How can one small protein grip a surface where oily and aromatic side chains lie among charges of both signs? That is the problem posed by this addiction module antidote protein from Burkholderiales, whose site spans helices and loops. Burying a greasy patch is usually favorable, but a polar group stripped of water needs a new partner.

The target sequence: MKHTDWLNNKLKDDNFAAQYLTQAAQDLEPAVFIAALRHVVDARGGLAKVADVGNLSKASLYKAIPHSGQGNPTARTMFAALRASGLNLTFSAATQ

The starting binder, a nanobody: QVQLVETGGGLVQPGGSLRLSCAASGFYFSVSFFGWARQVPGKGLEWVSYIALNILTEYQDSVKGRFTISRDNAKSTVYLQMNSLKPEDTAVYYCATNVADPDSDELIESWGQGTQVTVSS

The structures here are modeled, so read every effect on binding as a prediction. Numbering runs sequentially along each chain, with no antibody scheme. Each round makes swaps in the parent, the best design so far, and swapped residues always belong to the binder.

Q: Y50 in CDR2 rests against target H3 and W6, and N98 in CDR3 against T4. What do Y50S and N98L do?

A: Computed binding goes down. S50 keeps only W6, while L98 touches H3 and T4. Binder F33 gains W6 but loses T4, L7 and H39. Removing the tyrosine ring may loosen this cluster, though either swap could be responsible.

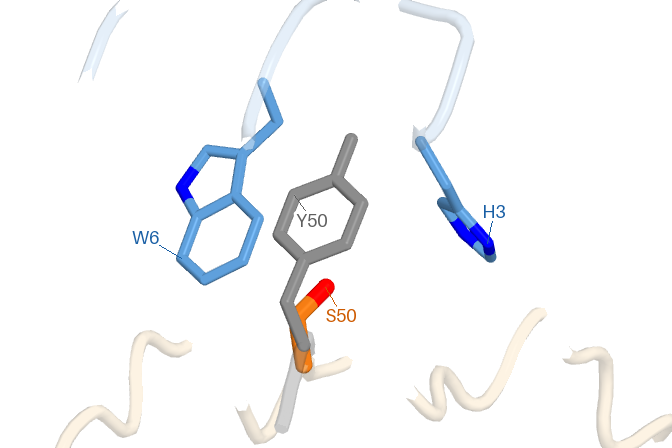
Y50S near target H3 and W6, with the old side chain gray, the new one orange and target residues blue. These views use one predicted model apiece and draw its polar contacts as dashes; a bond that most other predictions lack is treated as absent in the text.

Q: Suppose the ring beside target H3 and W6 stays, with Y50F, while A100H enlarges an alanine touching target H67 and S68?

A: This is a poorer predicted binder. Both new residues keep their partners, but binder D105 no longer packs against H67. The histidine may crowd that loop, or the missing hydroxyl may matter.

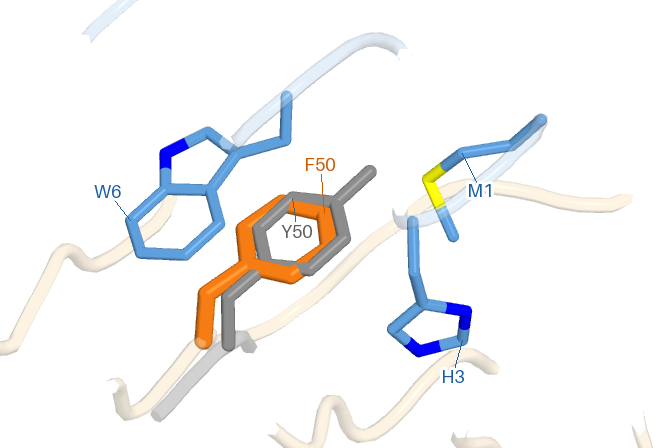
Y50F beside target M1, H3 and W6.

Q: L56 lies on target F16, Q19 and Y20. D105 forms a salt bridge with target R38 and contacts P66 and H67. How do L56S and D105G fare?

A: They bring a predicted loss. The pose shifts, with S56 touching F16 and hydrogen-bonding to K10, and G105 keeping only a backbone bond to H67. Giving up both an oily contact and a charge pair probably explains it.

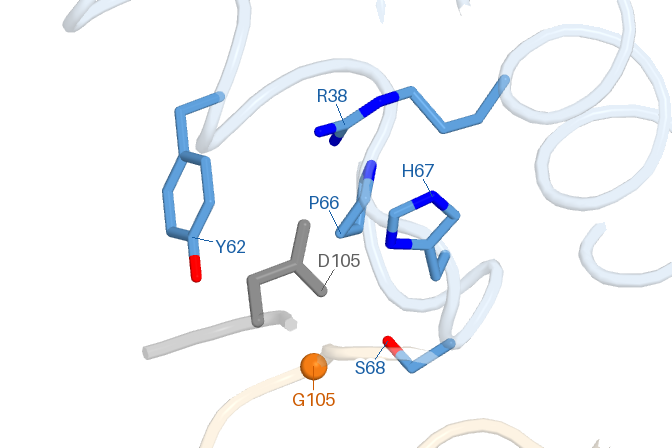
D105G with target R38, P66, H67 and S68.

Q: L53 sits against target Y20, Q23 and A24, while E109 only grazes M1, K2 and H3. What follows from L53H and E109Y?

A: Computed binding holds about level, and the parent stays. H53 keeps the leucine's partners and Y109 leans on H3. A histidine ring can apparently fill much the same space as this leucine.

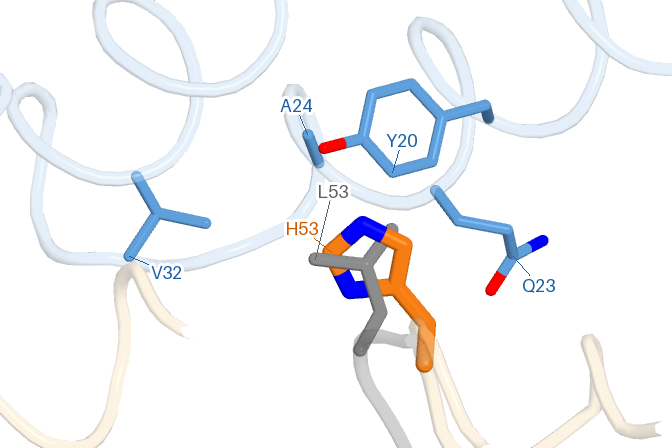
L53H among target Y20, Q23, A24 and V32.

Q: In CDR1, V31 meets target A31, V32 and A35, and F34 scarcely reaches H3. Do V31I and F34H change anything?

A: Predicted binding hardly moves, so neither is kept. I31 additionally reaches target S68, and the backbone of H34 bonds to H3. Added contacts need not mean added stability.

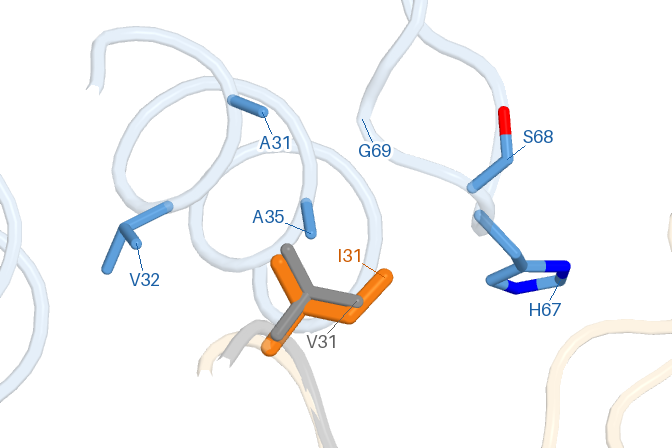
V31I with target A31, V32, A35 and S68.

Q: I55 touches target Q23. E58 packs against and hydrogen-bonds to target W6, and pairs with the charge of K10. What about I55T with E58N?

A: The score shows roughly a tie, and the parent stands. T55 hydrogen-bonds to Q23, while N58 still touches W6 but loses both polar links. A benefit and a cost may be cancelling.

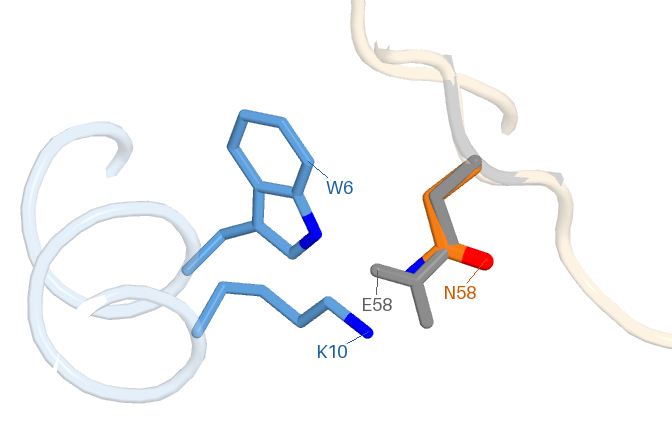
E58N beside target W6 and K10.

Q: S30 only brushes target V32. What happens when S30W puts a large ring there?

A: There is no clear predicted change, and the swap is dropped. W30 settles on V32 as binder V31 loses it, so one contact seems merely to replace another.

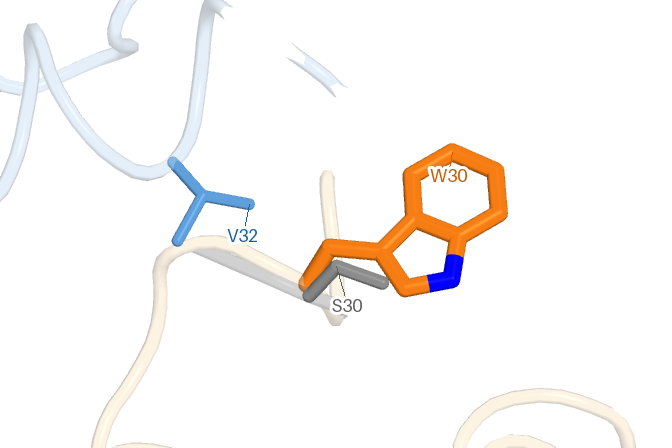
S30W next to target V32.

Q: N98 rests on target T4, and S104 has no lasting target contact. Where do N98S and S104T take us?

A: To a better predicted binder, which becomes the parent. S98 hydrogen-bonds to target H3 through both backbone and side chain. Binder F33 gains a backbone bond to H3, and D105 another bond to H67. T104 still has no steady partner, so a small hydroxyl fitting beside H3 is the likelier cause, although the swaps are not separated.

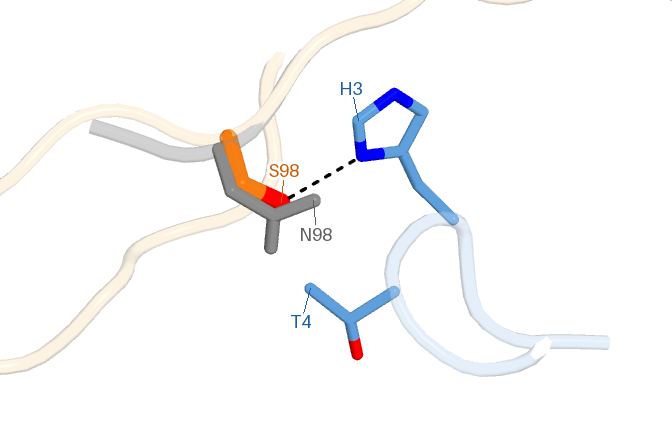
N98S with target H3 and T4.

Q: In this parent, E109 touches target H3 and bonds to its backbone, while A100 still meets H67 and S68. What do A100Y and E109L do?

A: Computed binding goes down sharply. Y100 keeps only H67, L109 touches H3 without the hydrogen bond, and binder F33 also loses its bond to H3. Bulk at the target loop and a thinner network around H3 could both contribute.

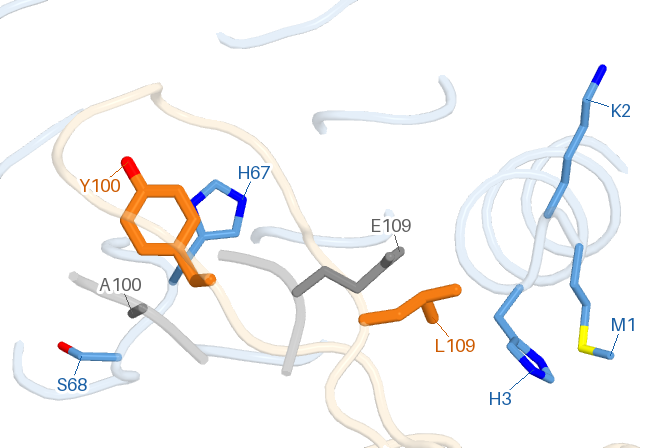
E109L and A100Y with target M1, K2, H3, H67 and S68.

Q: Take S30, at the edge of target V32, and A100, against H67 and S68. How does S30L with A100Q compare?

A: It is inferior by the score. L30 reaches E29 and V32, and Q100 touches H67 and bonds to the S68 backbone, but binder L53 slips off Q23 and A24. Each larger residue at 100 has come with a predicted loss, suggesting limited room, though always alongside another swap.

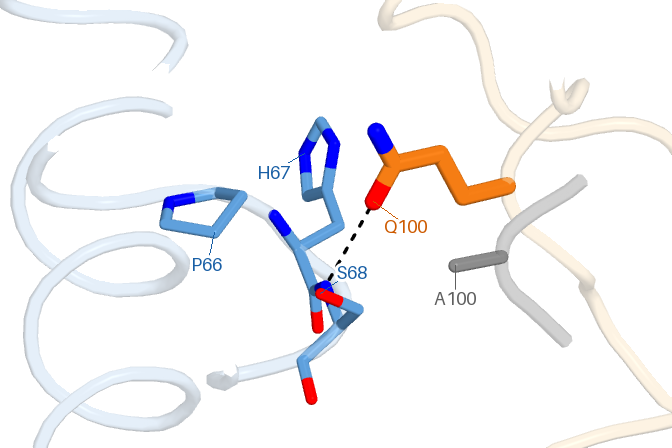
A100Q beside target P66, H67 and S68.

Q: S30 makes only glancing contact with target V32, and N54 has no steady partner. What if both become lysine, S30K and N54K?

A: The pair is predicted to strengthen binding and is carried forward. K30 lies against V32 and forms a salt bridge with target D27, while K54 just skims Q23. Lysine plausibly suits position 30 by offering a hydrocarbon stem to the valine and a positive tip to the acid, though K54 may share the credit.

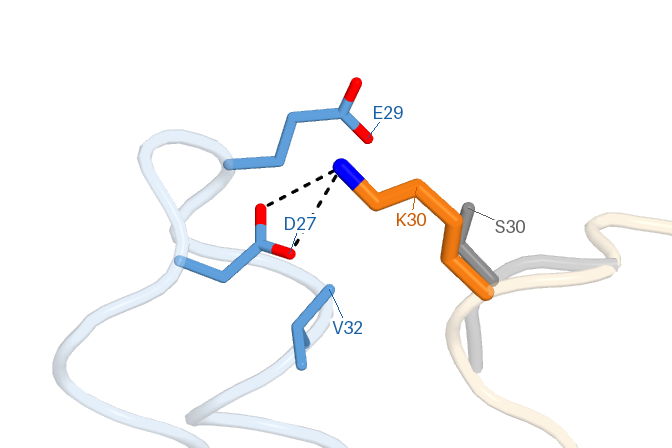
S30K with target D27, E29 and V32.

Q: F33 covers target H3, T4, W6 and L7, and both it and S98 hydrogen-bond to H3. What comes of F33P with S98D?

A: The result is a predicted loss. P33 touches only H3 and L7. D98 packs against H3 and T4 and bonds to the T4 backbone, but neither new residue bonds to H3. Those missing bonds, or the cost of burying a charge, may be responsible.

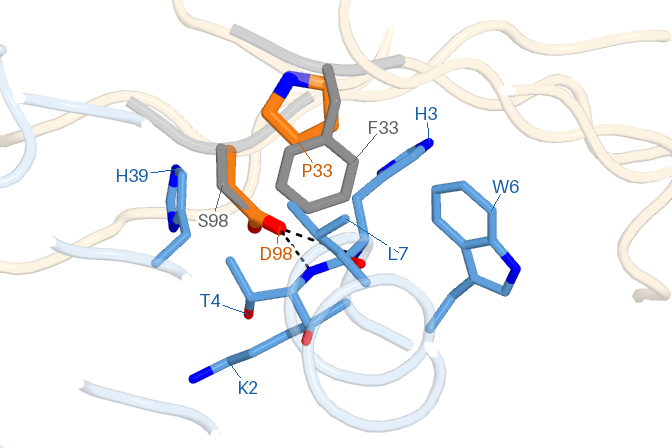
F33P and S98D near target H3, T4, W6 and L7.

Q: And F33P alone, taking the same ring away from target H3, T4, W6 and L7?

A: Computed binding is about unchanged, and the parent keeps F33. P33 touches L7 and retains the backbone bond to H3. Binder F34 adds another, perhaps offsetting the side-chain bond that S98 loses. This points to S98D, alone or combined with proline, as the previous round's problem.

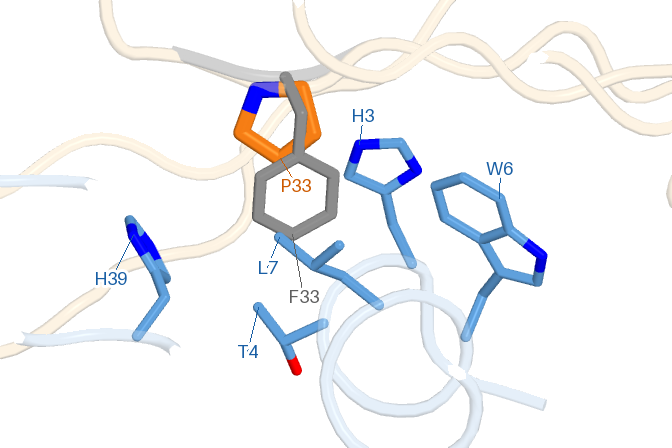
F33P with target H3, T4, W6, L7 and H39.

Q: T97 is only marginally in contact with target H3, whereas E109 packs against it and bonds to its backbone. What do you expect from T97K and E109Y?

A: They produce a large predicted loss. K97 finds no stable partner. Y109 keeps its hold on H3 and adds bonds to T4, yet binder F33, A96 and S98 each lose a bond to H3. Since E109Y was tolerated in an earlier parent, suspicion falls on the long, charged lysine, without proof.

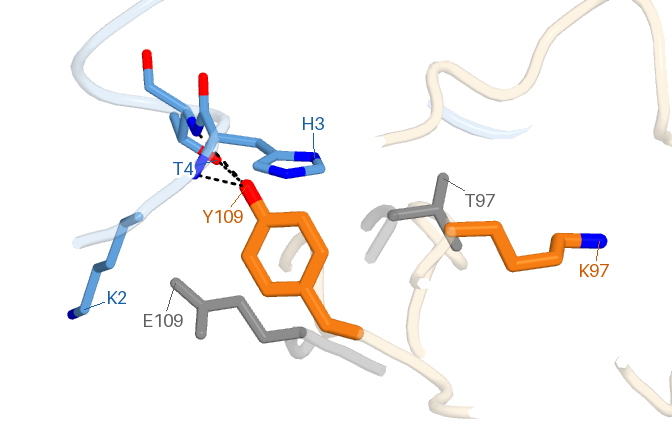
E109Y and T97K around target K2, H3 and T4.

Q: I55 lays a purely hydrocarbon side chain against target Q23. What does I55T do by itself?

A: Computed binding goes up, and this becomes the parent. T55 hydrogen-bonds to Q23 through side chain and backbone, probably serving the glutamine's amide better than isoleucine can. In hindsight, E58N may have masked this benefit, although the parent was different then.

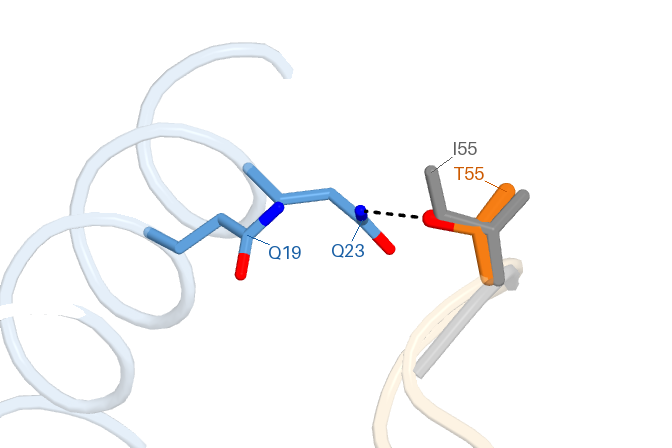
I55T beside target Q19 and Q23.

Q: L53 contacts target Y20, Q23 and A24, and L56 contacts F16, Q19 and Y20. How do L53N and L56I turn out?

A: They are predicted to weaken binding. I56 keeps the same partners, but N53 holds only Q23, and binder K54 and T55 lose their backbone bonds to it. Since histidine was tolerated at 53, the likely trouble is less coverage of Y20 and A24 rather than polarity alone.

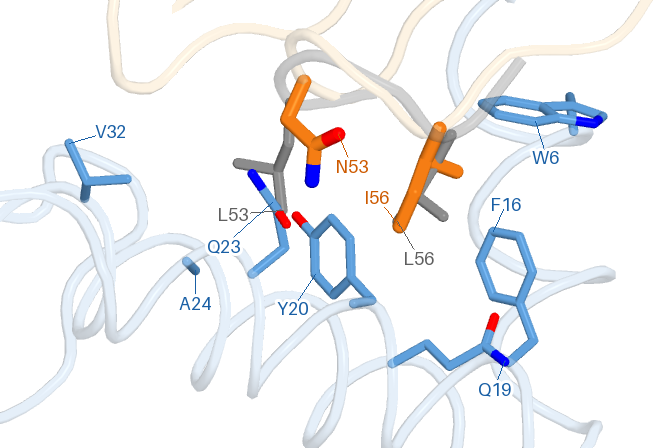
L56I and L53N with target F16, Q19, Y20, Q23 and A24.

The best design overall carries S30K, N54K, I55T, N98S and S104T. It is a far better predicted binder than the start, and its interface is modeled with confidence.

Its sequence: QVQLVETGGGLVQPGGSLRLSCAASGFYFKVSFFGWARQVPGKGLEWVSYIALKTLTEYQDSVKGRFTISRDNAKSTVYLQMNSLKPEDTAVYYCATSVADPDTDELIESWGQGTQVTVSS

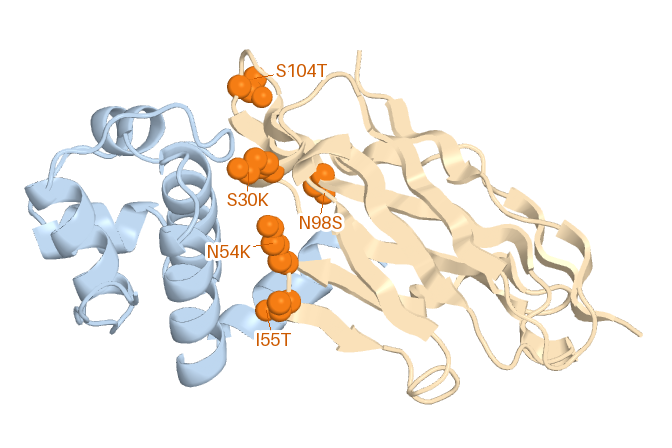
The final complex, with the target pale blue, the binder pale orange and side chains that differ from the start as orange spheres.

So what does this target want? The predictions favor hydrogen bonds around target H3, supplied by a small serine at binder 98, glutamate at 109 and the backbones of 33 and 96. They favor threonine at 55 for target Q23, and opposite charges facing each other: binder K30 with D27 and E29, E58 with K10, and D105 with R38, where it also grips the H67 loop.

Between these polar anchors, the models favor hydrophobic cover. Binder L53 and L56 lie on the helix bearing target Y20, V31 sits on A31, V32 and A35, and Y50 and F33 meet W6, although the F33 ring appears replaceable.

The warnings come from paired swaps and are therefore less certain. The predictions disfavor bulk at binder 100, lysine at 97, aspartate at 98, leucine at 109, and trimming the side chains at 50, 53, 56 or 105 so that they lose their partners.